# Side-Chain Swaps in a Minibinder Against a Streptomyces Heme-Binding Protein

The target is a heme-binding protein from Streptomyces.

Target sequence: MTTVEQLGATVTETRTITLAGAQQGITAALRKAEELGARVAIVVLDAGGHVQALARMDGAPAVATSVAQNKASTALVVRTPTNEFAEAIKQDAVLVSSLASQPGMALFSGGLPLVSDGTPVGSIGVSGGMGDEDLNVAQAGAAAIV

Starting minibinder sequence: SYTPQQRLLIRIGKSSLRFLPPEEARRLLRKIERAPDGPSKEAALVEAFRAVGAPYLVRAVRKAFAN

A model of the two together, with the target as the first chain:
């Protein structure tokens, strides 16, 4: 055996949102969208960034699905609501333009990380609404999960 | 007093501690809250965002607290 310093465990467990959890979040988000009169797409990603569940309301713009997924992906990566992250970096034009050109990035309101018992378990993204609607819908969905 | 950008980053820094083990989160929260000046607040936020794994927010903090 070569002399190698032991650094710790080579594998670990990862907690992630279940399908049932994602569906519960989508149900709450859809209810909120109906209350607001918004037509949106909602995407829930698991902790690994894979789509766990997705819903697109009848009448939501076709682009809303891909934008919602990008908002969820961004929130998962930056561990911050996408509206807050965008505000935090908006004065750094080089960073904004560099990140905006990356696949899977959406630097505006509607993406939230999902945290359960201090552990990141996924993210939710909403797009197709106006003003604060995407964020409000995402918040309603997140509240039903975590 | 802090600028609006600095206040935002302080709030995000505290909120991000939910991604850390409880004892580390409490230590860093105290460090952020008890920092007496801009440079110490910046250092506490940088430490928090590094611990969370948020390098773009480290960059944002350094820009927001730059003279």
């Amino acid at each position: 055996m070569t002399t190698v310093e032991q650094l710790g465990a080579t594998v670990t467990e990862t907690r992630t949102i279940t399908l049932a959890g994602a569906q519960q979040g989508i149900t709450a988000a859809l209810r909120k969208a109906e209350e607001l009169g918004a037509r949106v797409a909602i995407v829930v990603l698991d902790a690994g960034g894979h789509v766990q569940a997705l819903a697109r309301m009848d009448g939501a713009p076709a682009v809303a699905t891909s934008v919602a997924q990008n908002k969820a992906s961004t929130a998962l990566v930056v561990r911050t609501p996408t509206n807050e992250f965008a505000e935090a970096i908006k004065q750094d034009a080089v960073l904004v333009s560099s990140l905006a050109s990356q696949p899977g990035m959406a630097l505006f309101s509607g993406g939230l990380p999902l945290v359960s018992d201090g552990t990141p378990v996924g993210s939710i993204g909403v797009s197709g609404g106006m003003g604060d609607e995407d964020l409000n819908v995402a918040q309603a969905g997140a509240a039903a999960i975590v | 007093s802090y600028t609006p950008q600095q206040r935002l980053l302080i709030r995000i820094g505290k909120s991000s501690l939910r991604f850390l083990p409880p004892e580390e989160a409490r230590r860093l929260l105290r460090k952020i809250e008890r920092a007496p000046d801009g440079p110490s607040k910046e250092a506490a936020l940088v430490e928090a965002f590094r611990a969370v794994g948020a390098p773009y927010l480290v960059r944002a903090v350094r820009k927001a607290f730059a003279n």

Every structure described here, and every gain, loss or lack of change in binding, is computed rather than measured.

## Round 1: Y56H and L57K

The starting design, the first template, receives Y56H and L57K in helix 4. Y56 rests against target F85, L95 and L99, and L57 against F85. In this model, the pair appears to leave the binder far worse at binding the target. The variant cannot be placed reliably, so its contacts are unknown. Polar side chains may suit this hydrophobic patch poorly, but the round does not separate the swaps.

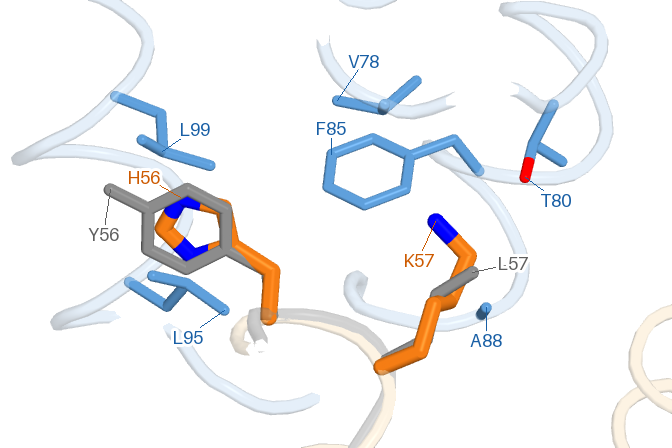
Y56H and L57K, overlaid on the earlier design's pose, with old side chains gray, new ones orange, and target V78, T80, F85, A88, L95 and L99 blue. In every panel, a dashed line is a polar contact in that particular model; the text counts only contacts that most of the models share.

## Round 2: R59H

R59H replaces a helix 4 arginine that forms a salt bridge with target D92 and lies against L95. Of the two, template and variant, the better predicted binder is by far the template. No dependable bound arrangement emerges. Histidine is shorter and mostly uncharged, so it probably cannot sustain the salt bridge.

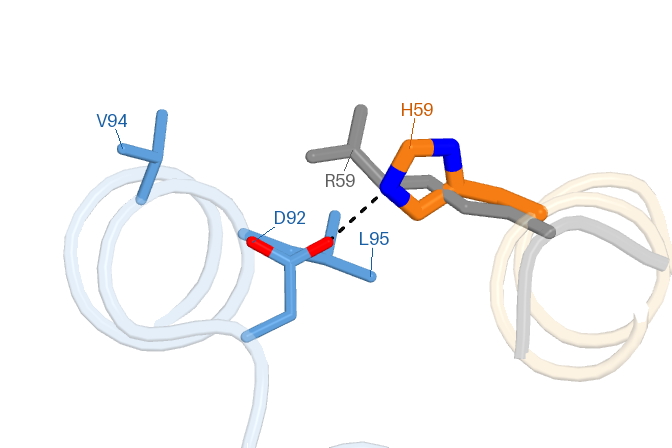
R59H beside target D92, V94 and L95.

## Round 3: A54V and K63Y

A54V alters a loop residue that only grazes target V78, while K63Y replaces a helix 4 lysine that touches and pairs with target D92. The variant is predicted to be better able to bind the target, and it becomes the template. V54 sits against target V78 and R79. Y63 lies along target Q91 and D92 and hydrogen-bonds to the Q91 backbone, while binder L9 replaces Q5 in packing against target A88. Either larger side chain may help by burying more surface.

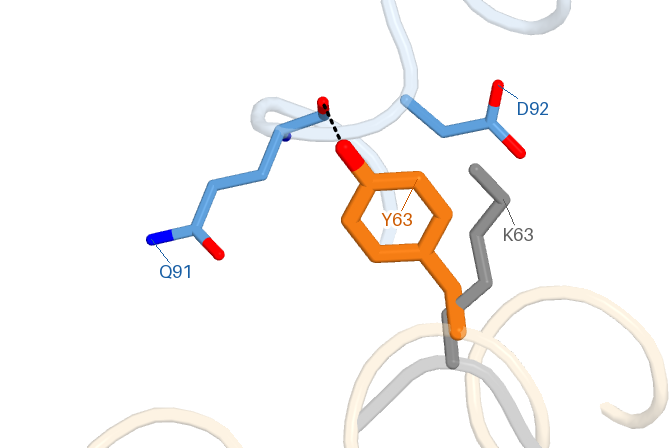
K63Y beside target Q91 and D92.

## Round 4: F19M

In helix 1, F19M replaces a ring that touches target R79, P113, V115 and P120. In this model, the swap appears to leave the binder worse at binding the target. Methionine keeps the other neighbors but misses P120, and binder L9 loses contact with target A88. The flexible chain may cover this surface less fully in the present template.

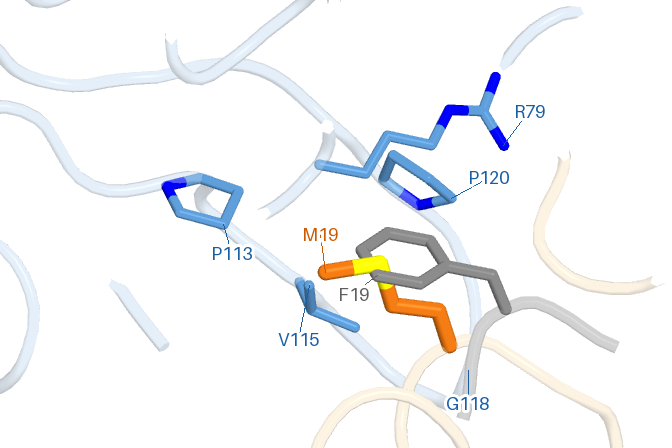
F19M among target R79, P113, V115, G118 and P120.

## Round 5: L8I

L8I changes the branching of a helix 1 residue lying against target E87 and A88. Between the template and the variant, neither is predicted to be the clearly better binder, and the template stays. I8 retains only A88, while binder Q5 gains contact with target Q91, possibly offsetting the loss.

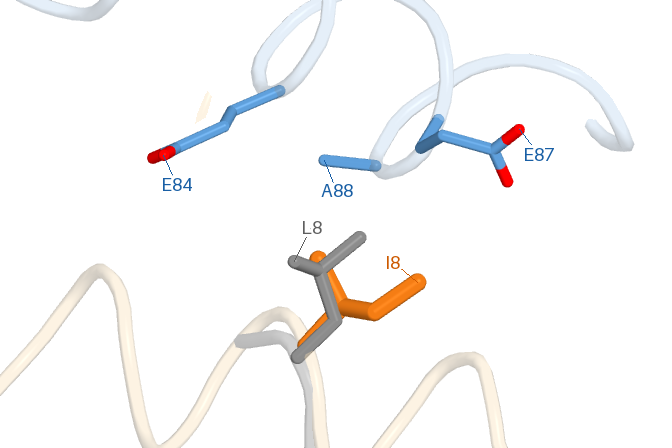
L8I near target E84, E87 and A88.

## Round 6: R11H and K31A

R11H replaces a helix 1 arginine paired with target E84, and K31A a helix 2 lysine with no lasting target contact. The variant is expected to be about as able to bind as the template, and is not kept. H11 hydrogen-bonds to E84, and A31 remains unengaged. A charge at position 11 may be dispensable when a polar contact survives.

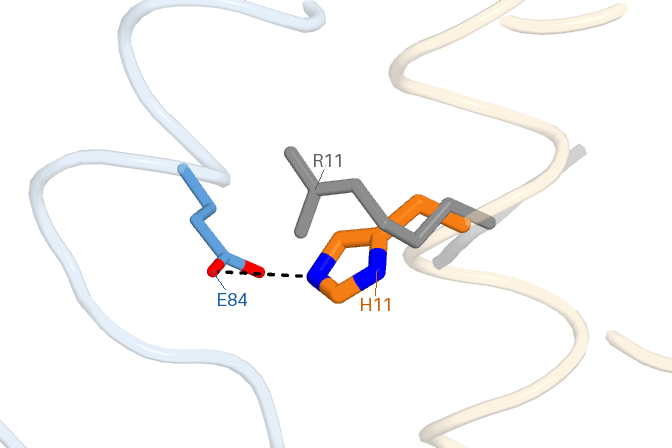
R11H beside target E84.

## Round 7: S15R

S15R lengthens a helix 1 residue that has no consistent contact with the target. In this model, the swap appears to leave the binder better at binding, and it joins the template. R15 forms a salt bridge with target E84, probably because arginine spans a gap that serine cannot and brings a complementary charge.

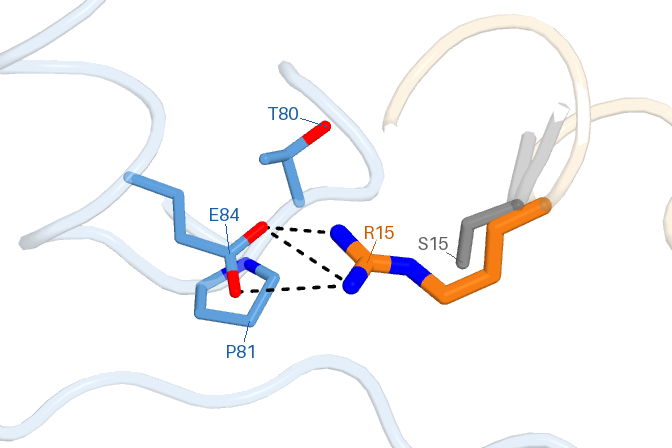
S15R near target T80, P81 and E84.

## Round 8: R18K and Y63K

R18K alters a helix 1 residue resting on target V115, and Y63K removes the tyrosine lying along target Q91 and D92. Of the two designs, the better predicted binder is the template. K18 still touches V115, while K63 regains the D92 salt bridge but gives up Q91. This suggests that engaging Q91 is worth more than the ion pair, although R18K may share the cost.

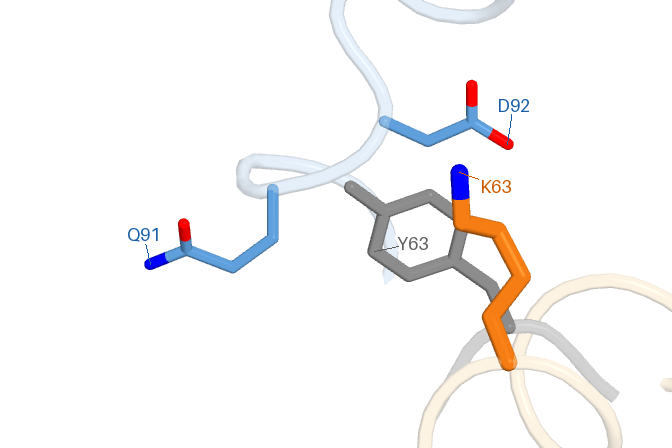
Y63K beside target Q91 and D92.

## Round 9: R59K

R59K keeps the positive charge of the residue that pairs with target D92 and touches L95. The variant is predicted to be less able to bind the target. K59 retains L95 but loses the salt bridge, and binder Y56 also parts from L95. Charge alone seems insufficient, and the reach and forked tip of arginine probably matter.

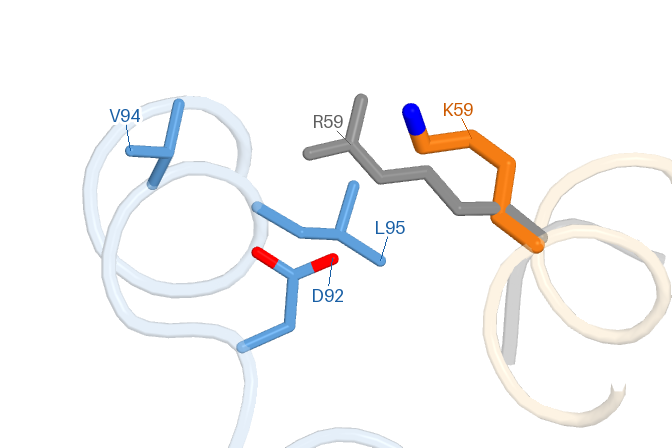
R59K beside target D92, V94 and L95.

## Round 10: R11A and Y56F

R11A truncates a salt-bridge partner of target E84, and Y56F removes the hydroxyl from the ring lying on target F85, L95 and L99. In this model, the pair appears to leave the binder worse at binding. F56 keeps those hydrophobic neighbors, but A11 makes no stable contact, and the backbone of binder V52 loses its hydrogen bond to target R79. Either lost polar interaction could contribute, and neither swap can be singled out.

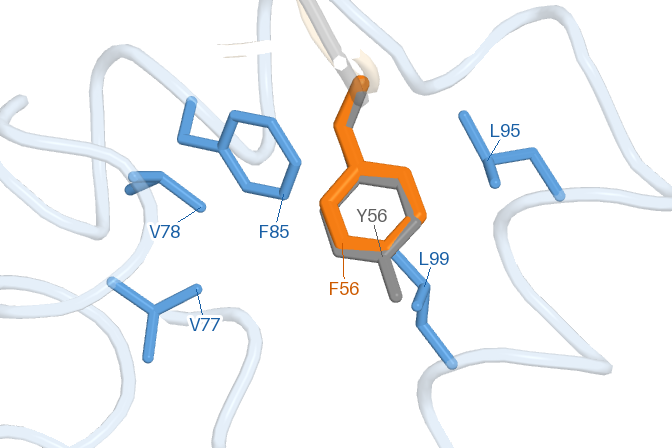
Y56F among target V77, V78, F85, L95 and L99.

## Round 11: V54A

V54A restores the original loop residue in place of the valine lying against target V78 and R79. Of the template and this variant, the template is computed to bind better. Alanine holds no persistent contact. This isolated reversal supports a contribution from valine in round 3, probably through filling space beside V78.

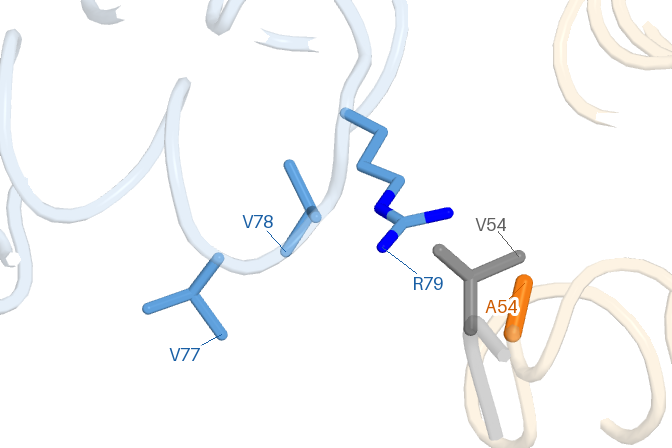
V54A near target V77, V78 and R79.

## Round 12: R15K and R18L

In helix 1, R15K changes a salt-bridge partner of target E84, and R18L the residue resting on target V115. The variant is expected to be far less able to bind the target. K15 still pairs with E84 and L18 still touches V115, so the contacts do not explain the drop or show which swap causes it.

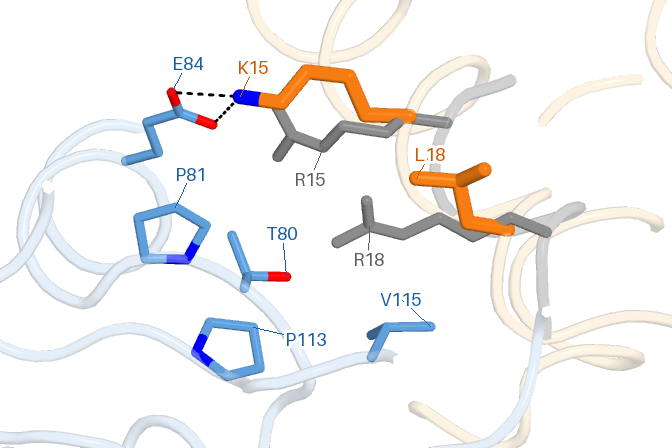
R15K and R18L with target T80, P81, E84, P113 and V115.

## Round 13: L8K and R59T

L8K puts a charge where leucine meets target E87 and A88, and R59T shortens the residue that reaches target D92 and L95. In this model, the swaps appear to leave the binder far worse at binding. Its position on the target becomes uncertain. Loss of R59 is a plausible cause, given rounds 2 and 9, but the effect of L8K is unresolved.

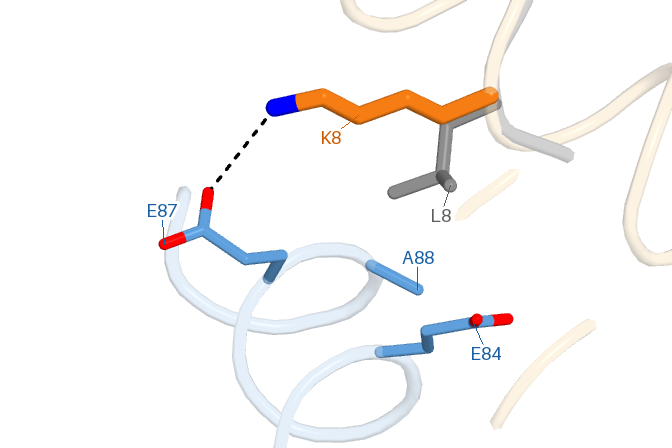
L8K near target E84, E87 and A88.

## Round 14: L57K

L57K, now alone, replaces the helix 4 leucine that touches target F85. Of the two designs, neither is the clearly better predicted binder, so the template keeps leucine. Lysine still lies against F85 and hydrogen-bonds to target T80 and the V78 backbone. Binder P55 gains contact with target V77, while binder V52 loses its bond to target R79. These changes may cancel. The tolerance for lysine points toward Y56H as the liability in round 1, although that template was different.

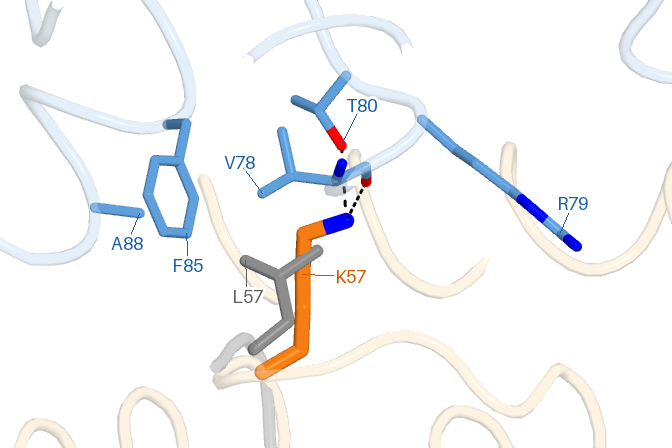
L57K among target V78, R79, T80, F85 and A88.

## Round 15: F19M and K31A

F19M replaces the ring that now touches target R79, V115 and P120, and K31A trims the unengaged helix 2 lysine. The variant is predicted to be better able to bind the target, and both swaps enter the template. M19 keeps R79 and V115, and A31 forms no lasting contact, which leaves the gain unexplained. F19M alone was unfavorable in round 4, and K31A was part of a neutral pair in round 6. Their combination, or the arrival of R15 since then, may make the difference.

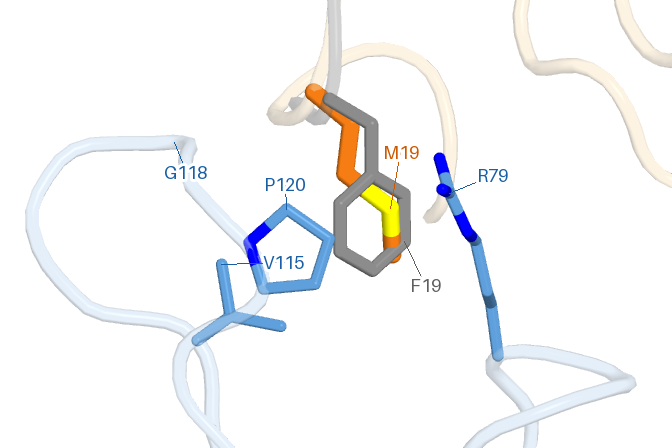
F19M among target R79, V115, G118 and P120.

## Round 16: R18N

R18N puts a short, neutral side chain where arginine rests on target V115. In this model, the swap appears to leave the binder worse at binding. N18 only brushes target V115 and G118, and binder L8 loses a contact with target E84. Asparagine probably lacks the length to lie along this strand.

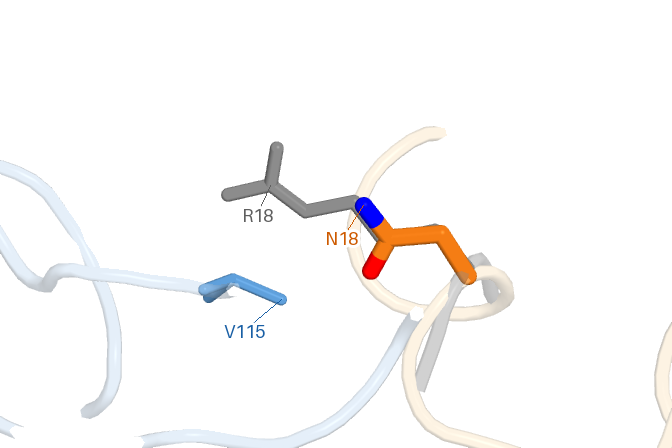
R18N beside target V115.

## Round 17: V54D and Y63R

V54D places an acid where valine meets target V78 and R79, and Y63R replaces the ring on target Q91 and D92. Of the two designs, the template is the better predicted binder by a wide margin. D54 scarcely contacts V78 and R79. R63 keeps D92 and the Q91 backbone bond but no longer lies against Q91, and binder L9 loses target A88. A carboxylate beside nonpolar V78 is probably costly, although Y63R may contribute.

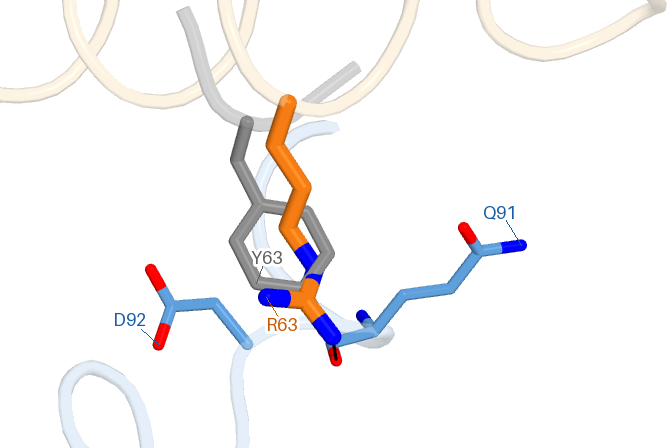
Y63R beside target Q91 and D92.

## Round 18: R59H

R59H is applied to the current template, where arginine still pairs with target D92 and touches L95. The variant is expected to be far less able to bind the target. H59 keeps L95 and hydrogen-bonds to D92, but that bond seems a poor substitute for the salt bridge. Binder L8 also loses contact with target E84.

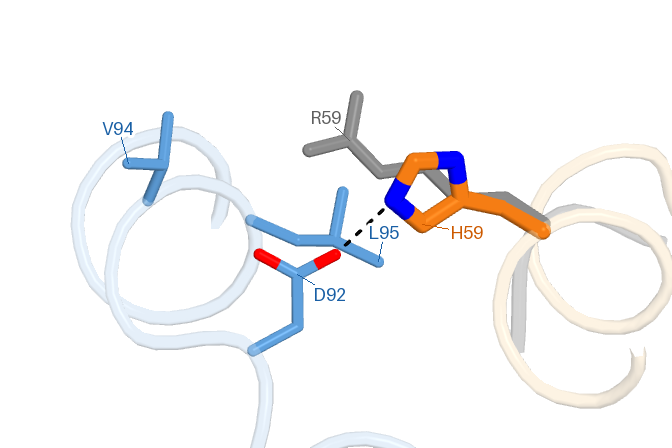
R59H with target D92, V94 and L95.

## The resulting design and what the target favors

The best design is the template from round 15. It carries S15R, F19M, K31A, A54V and K63Y, has a confidently modelled interface, and is predicted to bind far better than the start.

Final sequence: SYTPQQRLLIRIGKRSLRMLPPEEARRLLRAIERAPDGPSKEAALVEAFRAVGVPYLVRAVRYAFAN

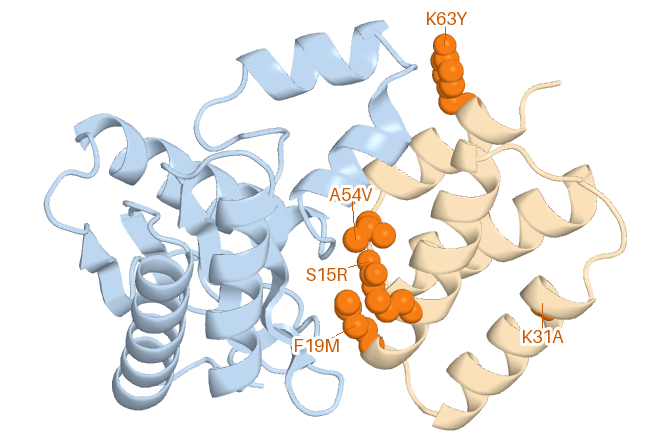
The whole final complex, with the target pale blue, the binder pale orange, and side chains that differ from the start as orange spheres.

In helix 4, the predictions most clearly favor arginine at binder position 59, paired with target D92. They also favor tyrosine at 56 on the target's F85, L95 and L99 patch, and tyrosine at 63 against target Q91, though both preferences rest on paired swaps. Position 57 accepts leucine or lysine, each able to lay a carbon chain against target F85. In the preceding loop, valine at 54 is favored for its fit against target V78 and R79.

In helix 1, the predictions favor arginine at 15 facing target E84, and arginine at 18 along target V115. Position 8 accepts leucine or isoleucine, position 11 seems to tolerate histidine, and the choice between phenylalanine and methionine at 19 depends on the surrounding sequence.

The predictions argue against replacing R59, even with lysine, and against shortening the side chains at 18 or 54. Less certainly, they disfavor histidine at 56 and an acid at 54.